A minibinder series against the protein annotated as RNA signal recognition particle 4.5S RNA

The target is a bacterial sequence listed as RNA signal recognition particle 4.5S RNA, although the chain itself is a protein. Its binding site is formed by beta strands, neighbouring helices and a long loop.

Target sequence: MAYADGFLIPVPKKKLSAYKDISEKAGAIWMEHGALDYKECVGDDLFVEGMTATFPGTLNLKKGEAVIFSWILYKDRAHRDRVNKKVMADPRMAIPPQCPFDPARMLYGGFEALVDASTMKKKPARKAAKKAKKR

The starting binder has three helices and 82 residues: SNLYINVLLIIKIAFLMLNGGGGGTPEDVKILIDKAEALLSAAQNSDKRDDENTKKLIKFLKKLIKALKKLRKKLKEEEANS

Modelled complex:
Amino acid sequence: MAYADGFLIPVPKKKLSAYKDISEKAGAIWMEHGALDYKECVGDDLFVEGMTATFPGTLNLKKGEAVIFSWILYKDRAHRDRVNKKVMADPRMAIPPQCPFDPARMLYGGFEALVDASTMKKKPARKAAKKAKKR
Amino acid sequence: SNLYINVLLIIKIAFLMLNGGGGGTPEDVKILIDKAEALLSAAQNSDKRDDENTKKLIKFLKKLIKALKKLRKKLKEEEANS
């Protein structure tokens, strides 16, 4: 069952370029160690009038900040653990460090896929007939 | 140039290790502690150490290192009792 690590990050809009630079490099490292996908997405359509249960509301987003929605996909939980162990040991460390966001405001967690529609898009009826024929 | 890859990488990995109940060994967590301590030292010695975002990073790293050391101690105790 596919597994995802997910992140929601408030980032000052003026620092999005710096965030993009470090996330491109971090993403390359995750992909080199076997992650299946890595994305960093900037929020676009997040406002719902009259609602507080929103990404900006949950993050207490300040004026001039954007929401980053980020994920890393893995084959399963065991694969995630193996990839992250390799990423953690990767020697590509940079000094001096500067953080373009407040890490204390980052939300994060691991998610086991409940549904993976990409496998369903292989048209189970057609794939089932083809698989039965190839047996 | 700004080399932030260690900050994002360390922060994301540390959260994933802490949240996942430390799917690694005490040695894995030690590697992360050492990297976080190096990052903390670099931030404290930076020309920009008085910048507000650098101050927030320093405060966060101190809390993170403490949490990681507690996790490593827990994992070492689990190894000794296995």

Binder helix 1 lies between the target's helices and against its strands. Helix 2 sits beside target Lys85 and Met88, and helix 3 meets the target loop around Cys99 and Pro103. All structures and binding effects here are computed, not measured. Each candidate is built on the running best, initially the starting binder.

If I5V is applied to the binder, predicted binding stays about flat. Binder Ile5, in the loop before helix 1, only grazes target Arg92 and Ala94, and valine is just as loosely placed near target Met93, Ala94 and Ile95. There seems to be little packing to lose. Ile5 stays.

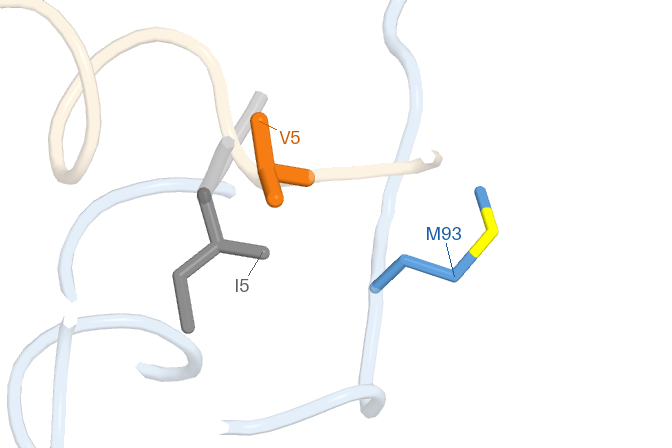
I5V near target Met93, with the old binder laid onto the new pose, the old side chain gray, the new one orange and the target's residues blue. Each close-up shows one of several predicted models, with close polar atoms joined by dashes; the text counts only contacts that most of the models share.

Consider L16A. Relative to the running best, computed affinity is greatly raised. On helix 1, binder Leu16 rests against target strand residues Asp5 and Phe7. Alanine meets target Tyr108 instead, and binder Leu9 picks up target Met93. Leucine may be too bulky here, with a methyl group letting the helix settle better. L16A is carried forward.

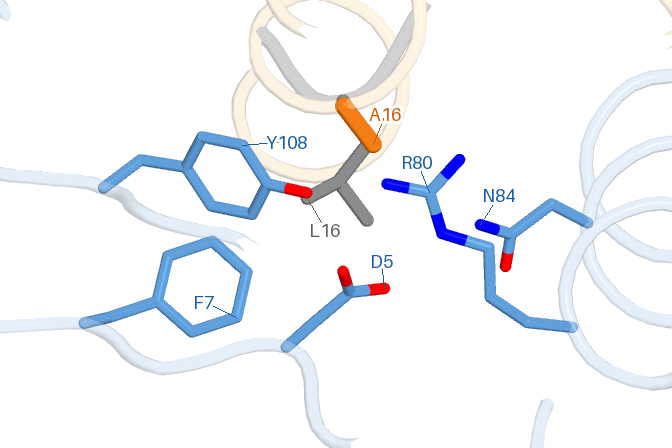
L16A with target Asp5, Phe7, Arg80, Asn84 and Tyr108.

The K12M, D28T, F60N variant shows sharply reduced predicted binding. Binder Lys12 normally lies against target Phe7 and Trp30, hydrogen bonds to Tyr38 and Ser70, and forms a salt bridge with Glu40. Binder Asp28 pairs with target Lys85, while binder Phe60 covers target Pro103 and Ala104. The variant cannot be placed reliably, so its contacts are unknown. Removing two charge partners and an aromatic ring is plausibly costly, but the effects cannot be separated. All three mutations are dropped.

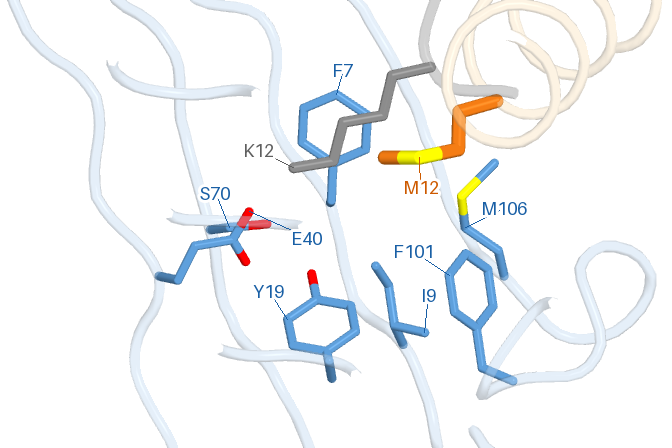
K12M among target Phe7, Tyr19, Glu40, Ser70 and Met106.

Incorporating N6R, L8R and I11L is expected to reduce affinity greatly. In the running best, binder Asn6 touches target Met93, binder Leu8 nestles among target Tyr19, Ile22, Ser23 and Phe101, and binder Ile11 meets target Phe101, Pro103 and Met106. No dependable bound structure emerges for the variant. Arginine may be hard to bury in the largely nonpolar space around position 8, though the other mutations could contribute. None is kept.

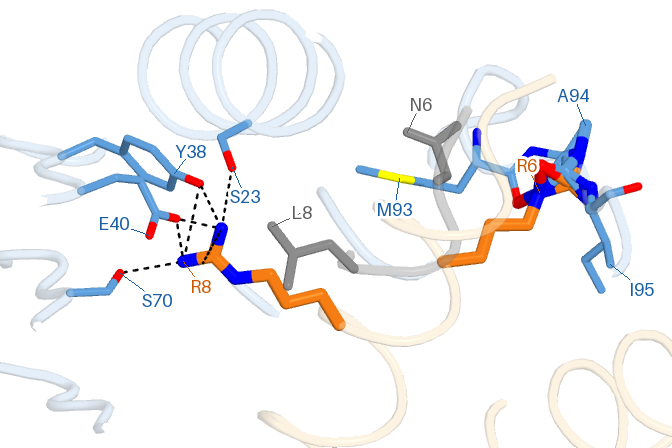
L8R and N6R with target Ser23, Tyr38, Glu40, Met93 and Ala94.

The K35H, A43R variant of the binder loses much of its modelled affinity. Binder Lys35, on helix 2, contacts target Ala89 and Met93 and hydrogen bonds to the Asp90 backbone. The shorter histidine keeps Met93 and bonds to the target Met88 backbone instead. Binder Arg43 retains alanine's contact with target Pro97 and adds a bond to its backbone. Elsewhere, binder Leu9, Ile10 and Asp28 lose target Ile29, Met93 and Met88 respectively, suggesting that the new bonds come with a poorer overall fit. The pair is set aside.

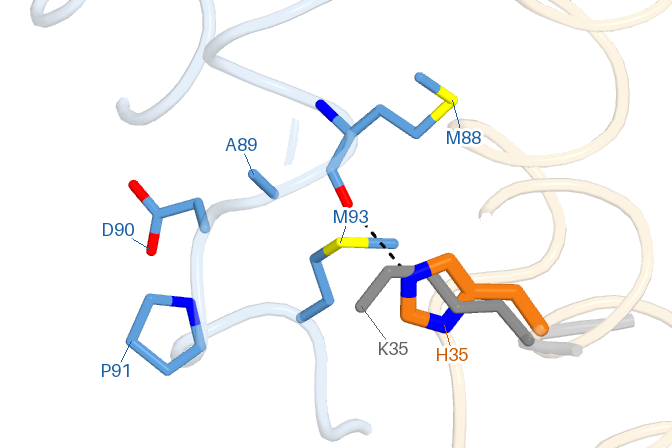
K35H beside target Met88, Ala89, Asp90 and Met93.

What I10Y and K56R do together is cut predicted binding heavily. Binder position 10 still touches target Met93, and position 56 still lies against target Asp102, near the like charge of Lys62. Contacts appear with target Ile95 and Pro96, but binder Met17 loses target Met88, and binder Lys35 loses target Ala89 and Asp90. The larger tyrosine may shift the binder against the target loop, although neither mutation is tested alone. The running best stands.

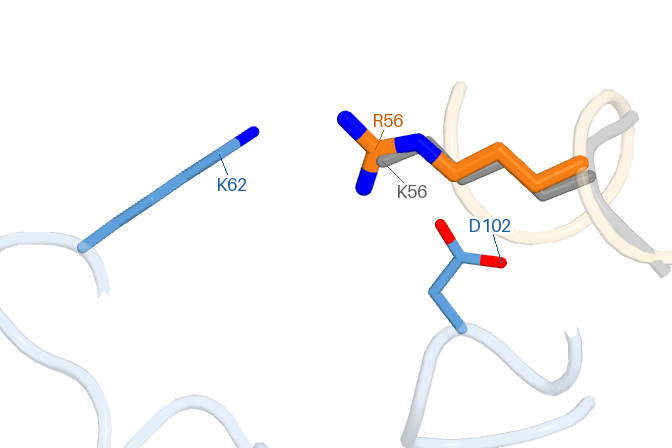
K56R with target Lys62 and Asp102.

If L8E is applied to the binder, modelled binding goes down. Glutamate hydrogen bonds to target Ser23 and Tyr38, but gives up leucine's packing with Ile22 and Phe101 and brings a negative charge close to target Glu40. Binder Lys12 also loses its bond to Tyr38. The new hydrogen bonds apparently do not repay the repulsion and lost nonpolar contact, so Leu8 stays.

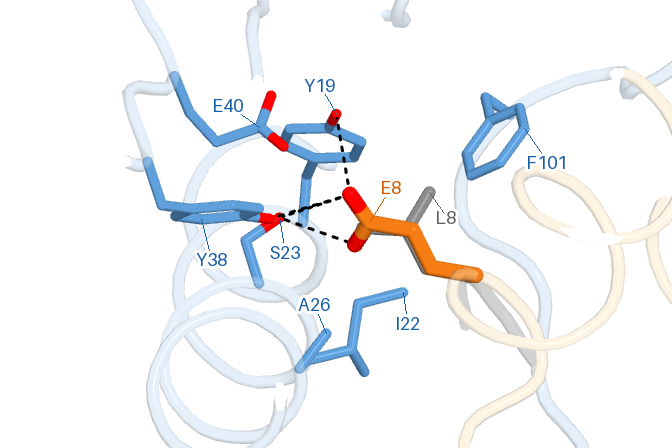
L8E among target Tyr19, Ile22, Ser23, Tyr38, Glu40 and Phe101.

Consider Y4E with K12R. Relative to the running best, predicted affinity is neither clearly raised nor lowered. Binder Tyr4 leans on target Arg92, whereas glutamate at this loop position only brushes Ala94. Binder Arg12 preserves lysine's partners, including target Glu40, and adds a hydrogen bond to target Tyr19. Other contacts come and go. Arginine seems able to do lysine's job, but the pair is not adopted.

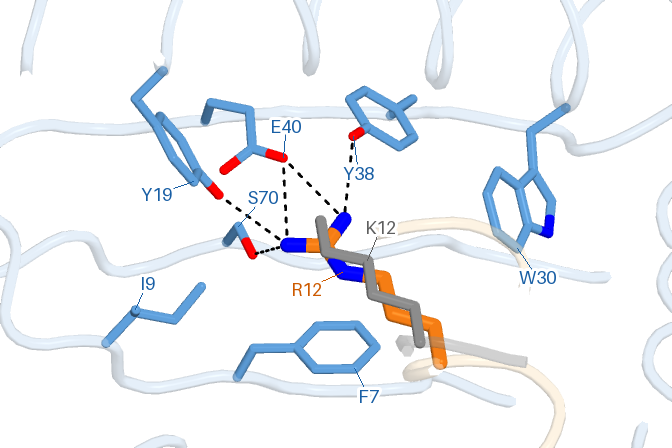
K12R with target Phe7, Tyr19, Trp30, Tyr38, Glu40 and Ser70.

The L9I, I10L variant shows greatly improved computed binding. On helix 1, binder Ile9 keeps target Ile29, Trp30 and Val87 and trades Met93 for Ala26. Binder Leu10 has no lasting target contact, where isoleucine touched Met93, and binder Leu3 now reaches that methionine. The gain comes even though binder Lys35 loses its bond to target Asp90. A beta-branched side chain at position 9 may fit the target helices better, or position 10 may be relieved of crowding. Both mutations join L16A in the running best.

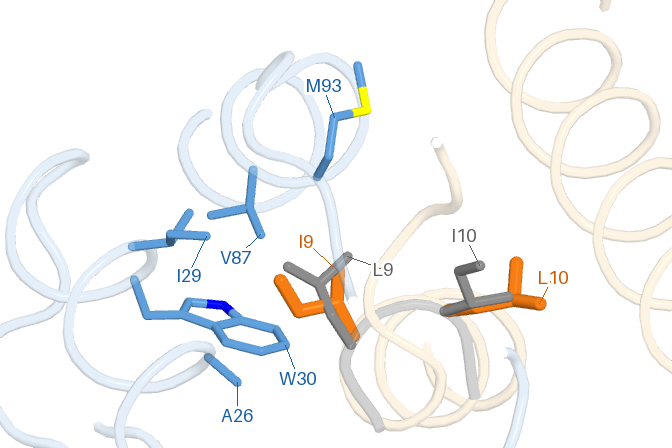
L9I and I10L with target Ala26, Ile29, Trp30, Val87 and Met93.

Incorporating I11F, I13Y and N19L, all on helix 1, is predicted to reduce affinity steeply. Binder Phe11 keeps target Phe101 and Pro103 but loses Met106. Binder Tyr13 keeps target Asn84 and Met88 but loses Trp30 and Val87. Binder Leu19 touches target Tyr108 as asparagine did. Binder Asp28 also loses its packing with target Lys85 and Met88, so one or both rings may be too large for the spaces isoleucine fills. The candidate is dropped.

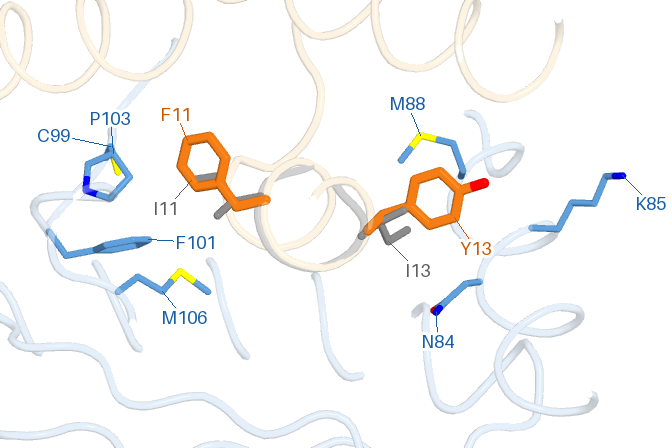
I11F and I13Y with target Asn84, Met88, Phe101, Pro103 and Met106.

The K48I variant of the binder roughly keeps its predicted affinity. In the loop between helices 2 and 3, binder Lys48 skims target Gln98, and isoleucine sits more fully against it. This extra contact is probably too peripheral to matter. Lys48 is retained.

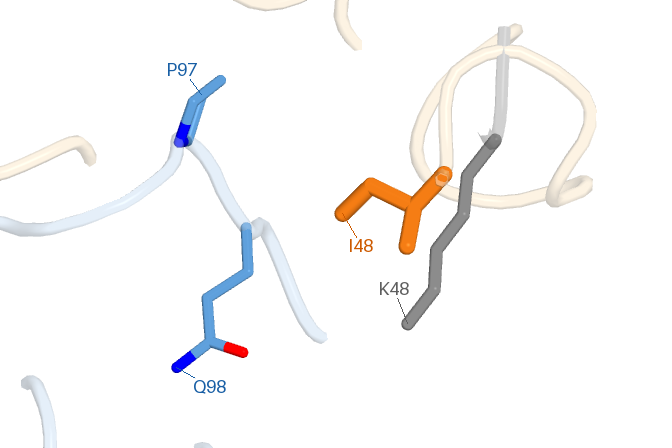
K48I beside target Pro97 and Gln98.

What I9A and I13V do, basically, is weaken modelled binding by a wide margin. Binder Ala9 touches target Trp30 and Met93 but no longer reaches Ala26, Ile29 or Val87. Binder Val13 holds target Trp30, Val87 and Met88 while losing Asn84. Trimming both side chains likely leaves hydrophobic space unfilled between the target helices. Both isoleucines stay.

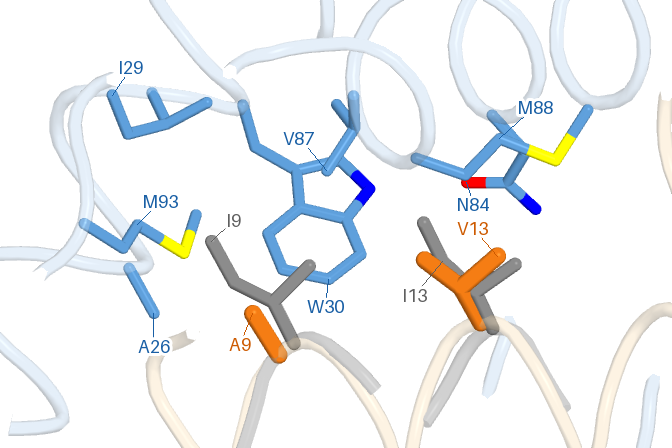
I9A and I13V with target Ala26, Ile29, Trp30, Asn84, Val87 and Met88.

If R72Y is applied to the binder, binding is expected to stay about level. Neither arginine nor tyrosine at this helix 3 position makes persistent contact with the target, which fits the lack of effect. The running best is unchanged.

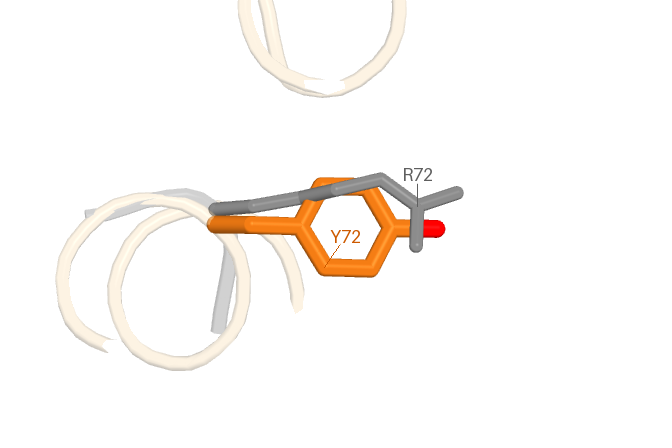
R72Y, with no target residue near enough to draw.

Consider I31N. Computed affinity remains close to that of the running best. Binder Ile31, on helix 2, rests on target Met88, which the polar asparagine hardly reaches. The contact appears dispensable, perhaps because other binder residues, including Ile13, also cover Met88. The mutation is not carried forward.

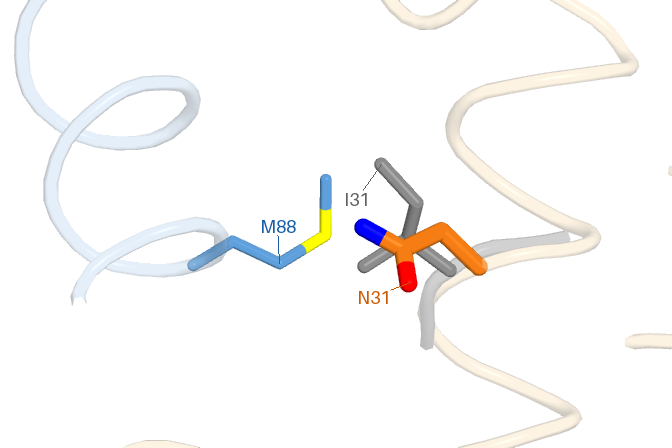
I31N next to target Met88.

The K12R, N19L variant shows essentially unchanged predicted binding. Binder Arg12 again keeps the salt bridge to target Glu40 and adds a bond to Tyr19, while binder Leu19 stays on target Tyr108. Tolerance of N19L here suggests that its earlier loss alongside I11F and I13Y owes more to those aromatic mutations. Lys12 and Asn19 remain.

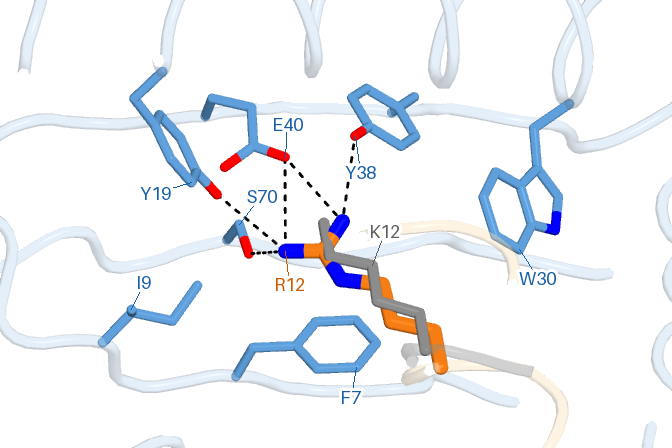
K12R surrounded by target Phe7, Tyr19, Trp30, Tyr38, Glu40 and Ser70.

Incorporating L8V, K12R and N19Q is not expected to alter affinity appreciably. Binder Val8 touches target Ile22 and Ala26, giving up Tyr19, Ser23 and Phe101, while binder Asn6 and Val7 gain contact with Ile22. Binder Arg12 makes the same bonds as in the previous candidate, and binder Gln19 stays on target Tyr108. In this combination, a smaller nonpolar residue at position 8 seems acceptable, possibly because its neighbours compensate. None of the three is adopted.

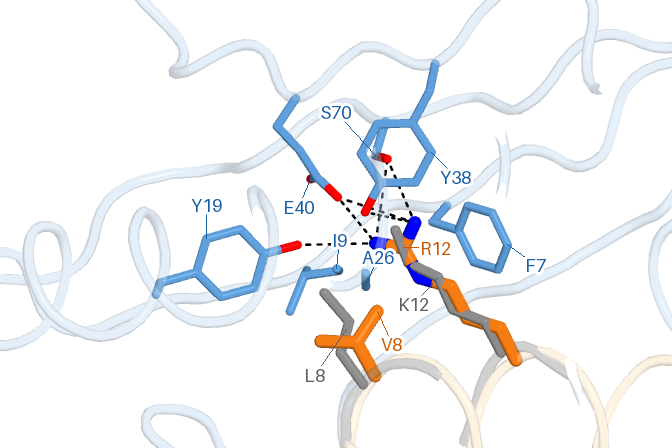
K12R and L8V with target Phe7, Tyr19, Ala26, Tyr38, Glu40 and Ser70.

The L3G, G24Y, L32A variant of the binder gains predicted affinity. Binder Gly24, in the loop after helix 1, has no stable target contact. Tyrosine there lies along target Asp81, Asn84 and Lys85 and hydrogen bonds to the first two. Binder Gly3 largely releases target Met93, and binder Ala32 still touches target Met88. Binder Lys35 regains its bond to the target Asp90 backbone, while binder Lys12 loses its bond to target Tyr38. The new tyrosine surface is a plausible cause, but no variant isolates it. All three mutations are kept.

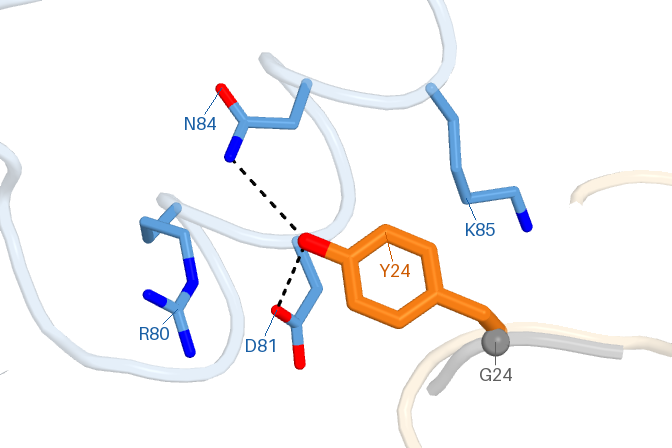
G24Y with target Arg80, Asp81, Asn84 and Lys85.

The best design overall carries L3G, L9I, I10L, L16A, G24Y and L32A. It is predicted to bind far better than the start, with a confidently modelled interface.

Final sequence: SNGYINVLILIKIAFAMLNGGGGYTPEDVKIAIDKAEALLSAAQNSDKRDDENTKKLIKFLKKLIKALKKLRKKLKEEEANS

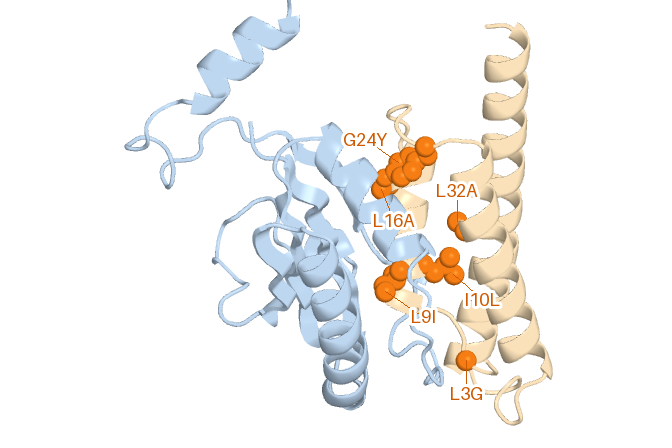
The whole final complex, with the target pale blue, the binder pale orange and side chains that differ from the start as orange spheres.

The predictions favor a binder whose helix 1 carries the interface with closely sized side chains. Isoleucines at positions 9 and 13 suit the hydrophobic surface around target Trp30 and Val87, and binder Ile11 suits target Pro103 and Met106. Position 16 does better small, with alanine giving the only large gain traced to a single mutation. Position 8 favors a nonpolar residue near target Ile22, and position 12 suits lysine or arginine paired with target Glu40.

Around this core, the favored design places binder Tyr24 against target Asp81 and Asn84, binder Asp28 against target Lys85, binder Lys35 at the target Asp90 backbone and binder Phe60 on target Pro103, though none of these is tested alone. Single mutations at binder positions 5, 31, 48 and 72 make little difference. The predictions argue against a negative charge at position 8. Less directly, from combined mutations, they also disfavor arginine at 8, an uncharged residue at 12, aromatic rings at 10, 11 and 13, and shrinking 9 and 13 together.